The target is a HEAT repeat domain-containing protein from Bacillales, or possibly one domain of it. The binding site lies on its helices, where lysines border a patch of hydrophobic side chains.

Target sequence: MALYGEEFDLIQDTLVKFSNSEDENIRGIAILCYGDLARIYGNIDKNLVLPIVSKGLKDKSSFVKGHSNSALDDIKFFVK

The binder is a nanobody, numbered sequentially along its chain.

Starting sequence: QVQLVESGGGLVQAGGSLRLSCAASGLDFDFYNIGWFRQAPGKEREFVAAILVDGDTDYADSVKGRFTISRDNSKNTQYLQMNSLKPEDTAVYYCAAAELTRDFTEEEIDYWGQGTQVTVSS

Modelled complex:
Amino acid sequence: MALYGEEFDLIQDTLVKFSNSEDENIRGIAILCYGDLARIYGNIDKNLVLPIVSKGLKDKSSFVKGHSNSALDDIKFFVK
Amino acid sequence: QVQLVESGGGLVQAGGSLRLSCAASGLDFDFYNIGWFRQAPGKEREFVAAILVDGDTDYADSVKGRFTISRDNSKNTQYLQMNSLKPEDTAVYYCAAAELTRDFTEEEIDYWGQGTQVTVSS
């Protein structure tokens, strides 16, 4: 299965940068995208992503917190 | 059904060491902040140590430098290495797990183990 190839890894790595943005909208959407990746591919790099989501769950922004909860729910549901 | 099962407790002389283990079933430690609390006779249950999903650790002041927490998520298990044990460390030690949305405080722990007795004799 080529779903975990270079493009999937590149997307996950790219989202790390955006998840650290000072702009709460960019930060929150980046984290939500990890949930979308989990839904689409049924997998993510948990060691990379779960710390990011955990930090977002405690973010000062309610937008980021909300998207972090959504991403966590998707990861728990779709990732084996 | 979620179960947290502690092992490794027992009787040890002051200055000695014990290693506690907590194995989980029915949940995946990848999604939890995990750690240990303890309760001595006649006292309230108190925080001992935690290891967060990102690997960060936190310790009660009374155990810093003597206790080390670690986790092995491939075995769904956490460990507490207890060195330089003192009679004051005598307590029932409880494995604890909290979902990532919670603070790691006694009031917000989602799952508790049954506890394992540690007794440190002088």

All structures and outcomes here are computational predictions, judged at the interface, and none is measured.

In the starting model, the binder's CDR1 loop pairs Asp28 and Asp30 with target Lys46 and sets Phe31 on the hydrophobic patch, while CDR2 and CDR3 supply further contacts. Each mutant is compared with the parent sequence, the best design so far. Substitutions are always in the binder.

The first mutant changes phenylalanine 31 to aspartate and threonine 101 to glutamine. Phe31 packs against target Leu50, Leu72, Ile75 and Lys76, and Thr101, in CDR3, against target Leu57. The mutant ranks about level, and the parent stays. It adopts a different pose, in which Asp31 hydrogen-bonds to target Ser54 and pairs with Lys58, while Gln101 only grazes the surface. New polar contacts may offset the lost packing.

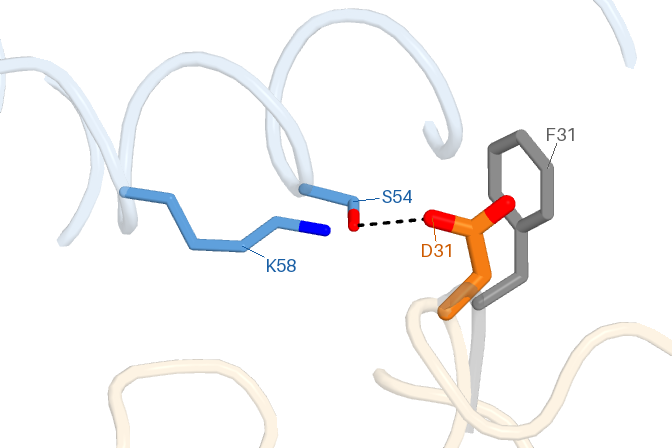
Phenylalanine 31 to aspartate near target Ser54 and Lys58, with the old binder laid onto the new pose; old side chains are gray, new ones orange and target residues blue. Each close-up shows one of several predicted models, with close polar atoms joined by dashes; the text follows the consensus of the predictions, so the two can differ.

Next come tyrosine 32 to phenylalanine, valine 53 to leucine, arginine 102 to alanine and glutamate 106 to aspartate. Val53, in CDR2, rests on target Leu50, Arg102 brushes target Lys58, and the others make no lasting contact. This combination ranks lower. Leu53 still meets target Leu50 and the rest have no stable partner, so the contacts leave the decline unexplained.

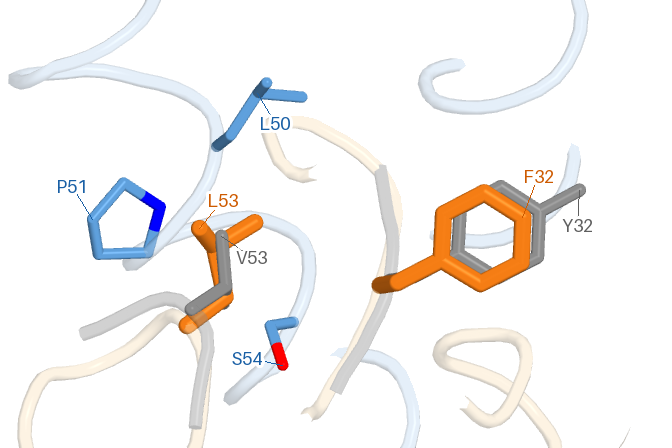
Valine 53 to leucine and tyrosine 32 to phenylalanine, with target Leu50, Pro51 and Ser54.

Aspartate 30 to glutamate is paired with leucine 100 to glutamine. Asp30 lies against target Lys46 in a salt bridge, and Leu100, in CDR3, packs against target Leu72. The pair ranks far lower, and no reliable pose emerges. A polar amide may suit the hydrophobic patch poorly, though either substitution could be responsible.

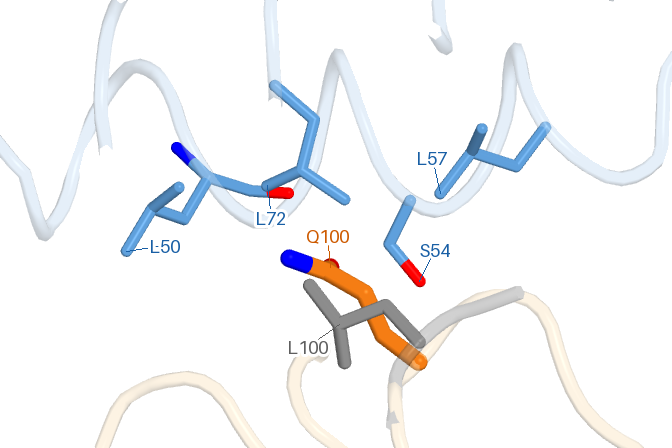
Leucine 100 to glutamine, laid onto the parent's pose, with target Leu50, Ser54, Leu57 and Leu72.

Valine 53 to tyrosine alters only the residue resting on target Leu50. The mutant ranks far lower. Its placement is uncertain, but the ring may be too bulky for this spot.

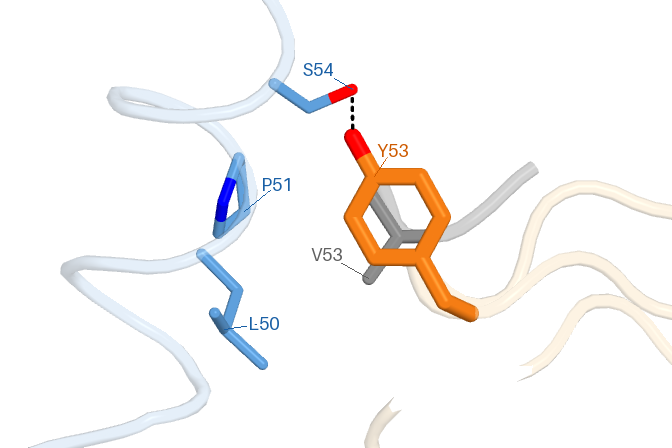
Valine 53 to tyrosine, with target Leu50, Pro51 and Ser54.

Valine 53 to aspartate puts a small, charged residue at the same Leu50 contact. It ranks far lower, again without a dependable pose. Burying a carboxylate against leucine is probably costly, and the substitutions here together suggest a preference for a small nonpolar side chain.

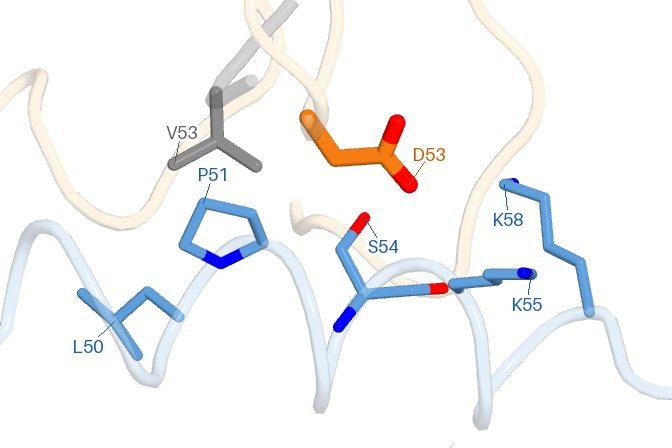
Valine 53 to aspartate, laid onto the parent's pose, with target Leu50, Pro51, Ser54, Lys55 and Lys58.

In CDR3, glutamate 99 to aspartate accompanies aspartate 103 to glycine. Glu99 forms a salt bridge with target Lys76, while Asp103 has no regular partner. This mutant ranks higher and becomes the parent sequence. Asp99 keeps the bridge, and Gly103 stays clear. The binder's Asp54 trades target Pro51 for a salt bridge with Lys58, Phe31 reaches target Lys46, Val53 reaches target Ser54, and Thr101 loosens from target Leu57. A shorter acid or a more flexible loop could have reseated the binder.

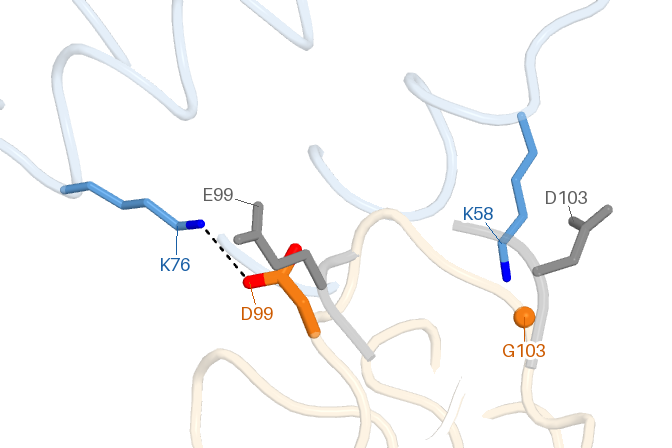
Glutamate 99 to aspartate and aspartate 103 to glycine, with target Lys58 and Lys76.

Leucine 100 to isoleucine rearranges a side chain that now packs against target Ser54 and Leu72. The mutant ranks higher and is carried forward. Ile100 keeps both contacts and adds target Leu57, while the binder's Asp54 gains a backbone hydrogen bond to target Ser54. Branching nearer the backbone seems to fit the space between the leucines better.

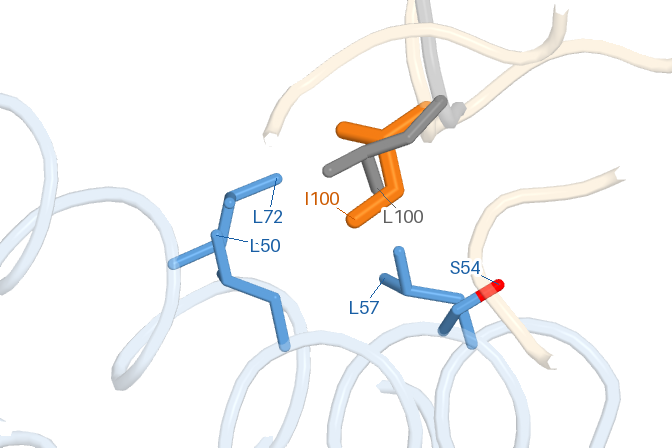
Leucine 100 to isoleucine, with target Leu50, Ser54, Leu57 and Leu72.

Leucine 52 to tyrosine is combined with aspartate 99 to asparagine. Leu52, in CDR2, skims target Lys58, and Asp99 pairs with target Lys76. The result ranks lower. Tyr52 and Asn99 only graze their respective lysines. The lost salt bridge is the likelier cause, although the binder gains contacts elsewhere, including a bridge from Asp56 to target Lys58.

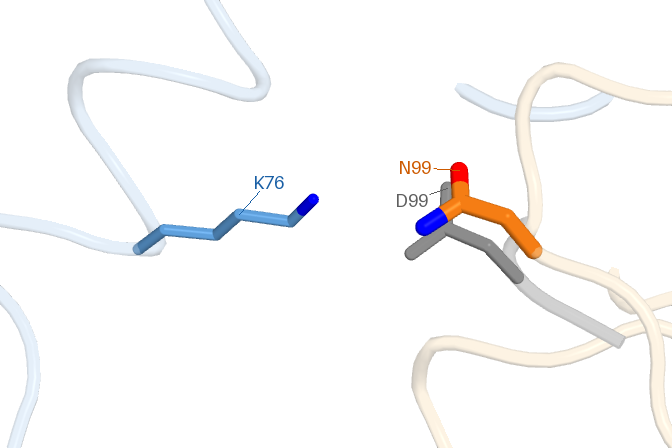
Aspartate 99 to asparagine, with target Lys76.

Aspartate 54 to valine replaces a CDR2 residue that packs against and hydrogen-bonds to target Ser54 and pairs with Lys58. It ranks far lower. Val54 merely leans on target Lys55, and Ile100 loses target Leu57. The acid's polar contacts appear to hold this loop in place.

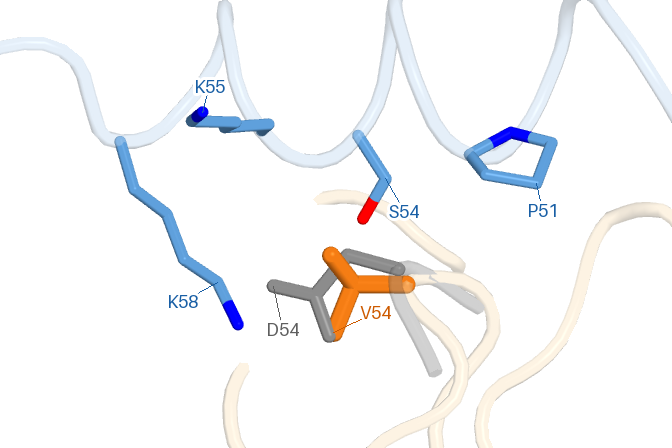
Aspartate 54 to valine, with target Pro51, Ser54, Lys55 and Lys58.

Aspartate 30 to leucine changes one of the CDR1 acids paired with target Lys46. This ranks higher, giving a new parent sequence. Leu30 packs against target Asn47, and Asp56 gains a salt bridge to target Lys58. With Asp28 still serving target Lys46, a second acid may be worth less than added packing.

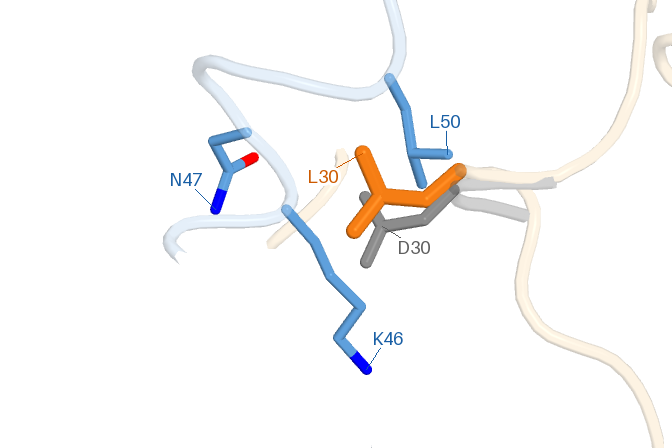
Aspartate 30 to leucine, with target Lys46, Asn47 and Leu50.

Another mutant carries isoleucine 34 to methionine, leucine 52 to aspartate, threonine 101 to serine and glycine 103 to aspartate. Leu52 brushes target Lys58, Thr101 brushes target Leu57, Asn69 and Leu72, and the others have no stable contact. The set ranks higher and is kept whole. Asp52 forms a salt bridge with target Lys58, while the other new residues engage no more than before. Leu30 gains target Lys46, Val53 loses its packing, and Asp54 now hydrogen-bonds to target Ser54 through side chains. The added bridge is a plausible cause, though it is not tested alone.

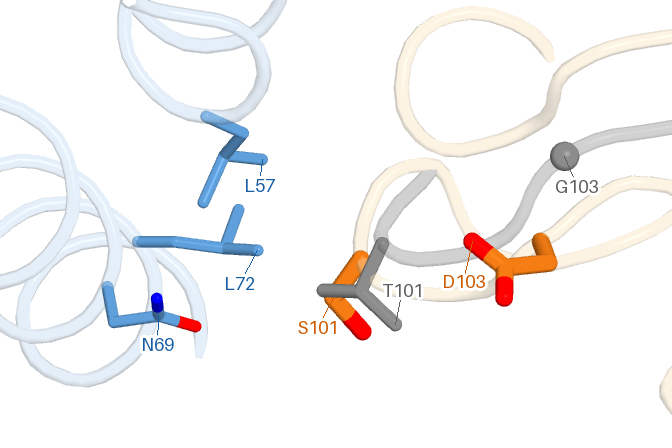
Threonine 101 to serine and glycine 103 to aspartate, with target Leu57, Asn69 and Leu72.

Aspartate 28 to tyrosine replaces the remaining acid paired with target Lys46. The mutant ranks far lower. Tyr28 lies against the lysine, and Phe31 loses contact with it. Packing apparently cannot replace the charge pair.

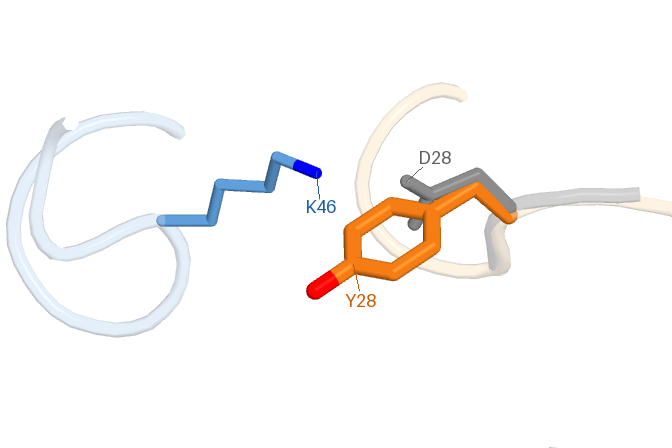
Aspartate 28 to tyrosine, with target Lys46.

Aspartate 54 to tyrosine changes a residue now nestled against target Pro51, Ser54 and Lys55, hydrogen-bonded to the serine and paired with Lys58. It ranks far lower. Tyr54 still touches the proline and Lys55 but makes neither polar contact, and Asp56 also loses its bridge. As with valine, the missing carboxylate is the likely reason.

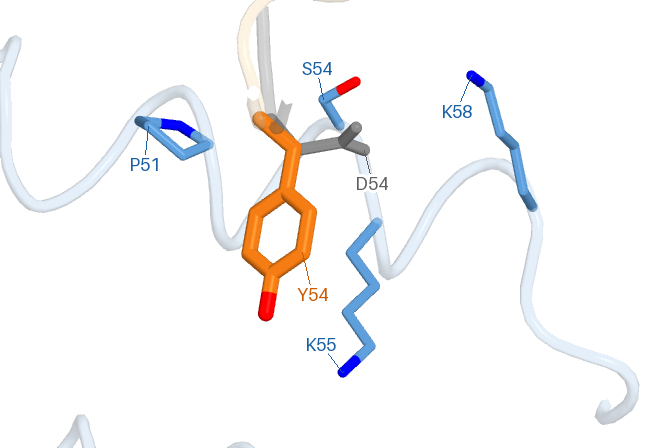
Aspartate 54 to tyrosine, with target Pro51, Ser54, Lys55 and Lys58.

Leucine 30 to isoleucine, aspartate 52 to glutamate, aspartate 99 to glutamine and isoleucine 100 to leucine come together. In that order, the old residues meet the target at Lys46 and Asn47, at Lys58, at Lys76, and at Leu57 and Leu72. The mutant ranks far lower. Ile30 adds target Leu50 and Glu52 keeps its bridge, but Gln99 only hydrogen-bonds to target Lys76, Leu100 loses target Leu57, and Asp54 releases target Ser54. These losses probably add up.

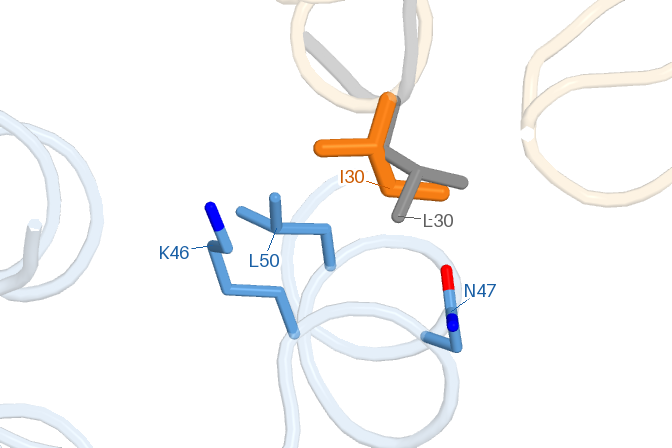
Leucine 30 to isoleucine, with target Lys46, Asn47 and Leu50.

The next mutant has aspartate 28 to threonine, leucine 30 to threonine, phenylalanine 31 to tryptophan and serine 101 to arginine. The old CDR1 residues surround target Lys46, with Phe31 also covering the hydrophobic patch, while Ser101 makes only glancing contact. It ranks far lower. Thr28 loses the salt bridge, Thr30 hardly engages, and Trp31 keeps the same partners. Arg101 packs against target Leu57 and Leu72, hydrogen-bonds to Asn69 and pairs with Asp73, but sits near the like-charged Lys76. Repulsion and a weakened CDR1 may outweigh those gains.

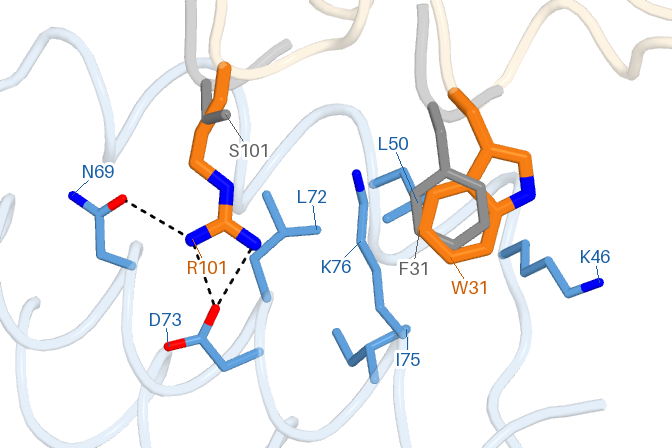
Phenylalanine 31 to tryptophan and serine 101 to arginine, with target Lys46, Leu50, Asn69, Leu72, Asp73, Ile75 and Lys76.

Isoleucine 100 to asparagine places an amide where the parent packs against target Leu57 and Leu72. The mutant ranks far lower. Asn100 retains only target Leu72, suggesting that this position needs a hydrophobic side chain spanning both leucines.

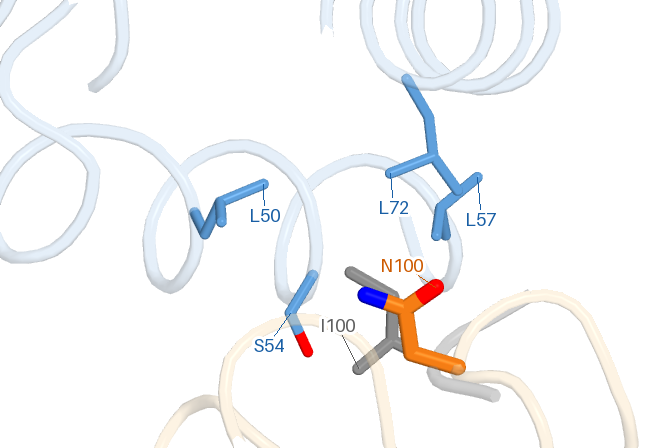
Isoleucine 100 to asparagine, with target Leu50, Ser54, Leu57 and Leu72.

Aspartate 28 to asparagine, leucine 30 to tyrosine, aspartate 52 to glycine and aspartate 56 to glycine are made together. Asp28 pairs with target Lys46, Leu30 lies on target Lys46 and Asn47, and Asp52 and Asp56 pair with target Lys58. This mutant ranks far lower. Tyr30 adds target Leu50 and a hydrogen bond to Asn47, but the replaced acids' bridges all vanish, and Asp54 slips off target Ser54. Lost charge complementarity probably dominates.

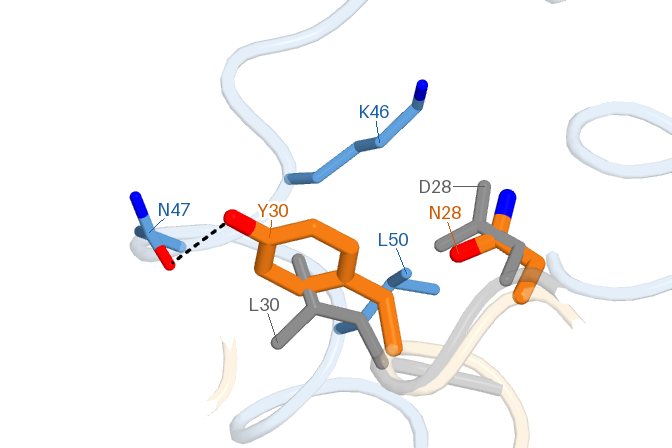
Leucine 30 to tyrosine and aspartate 28 to asparagine, with target Lys46, Asn47 and Leu50.

The best design is the parent sequence carrying Leu30, Met34, Asp52, Asp99, Ile100 and Ser101. It ranks far higher than the start, and its interface is predicted with confidence.

Final sequence: QVQLVESGGGLVQAGGSLRLSCAASGLDFLFYNMGWFRQAPGKEREFVAAIDVDGDTDYADSVKGRFTISRDNSKNTQYLQMNSLKPEDTAVYYCAAADISRDFTEEEIDYWGQGTQVTVSS

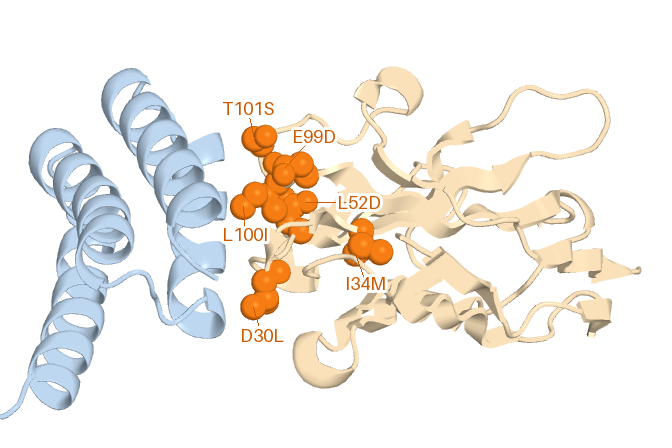
The final complex, with the target pale blue, the binder pale orange and side chains that differ from the start as orange spheres.

The predictions favor a binder with a hydrophobic center and acids facing the surrounding lysines. At the center, the binder's Phe31 covers target Leu50, Leu72 and Ile75, and Ile100 spans target Leu57 and Leu72. Beside them, Leu30 packs against target Lys46 and Asn47. Around the edge, aspartates suit position 28 opposite target Lys46, position 99 opposite target Lys76, and positions 52, 54 and 56 around target Lys58. Single substitutions support Asp28, Asp54, Leu30 and Ile100 most directly. The predictions disfavor neutral replacements for these acids, polar residues at position 100, bulk or charge at position 53 and, less certainly, positive charge near target Lys76.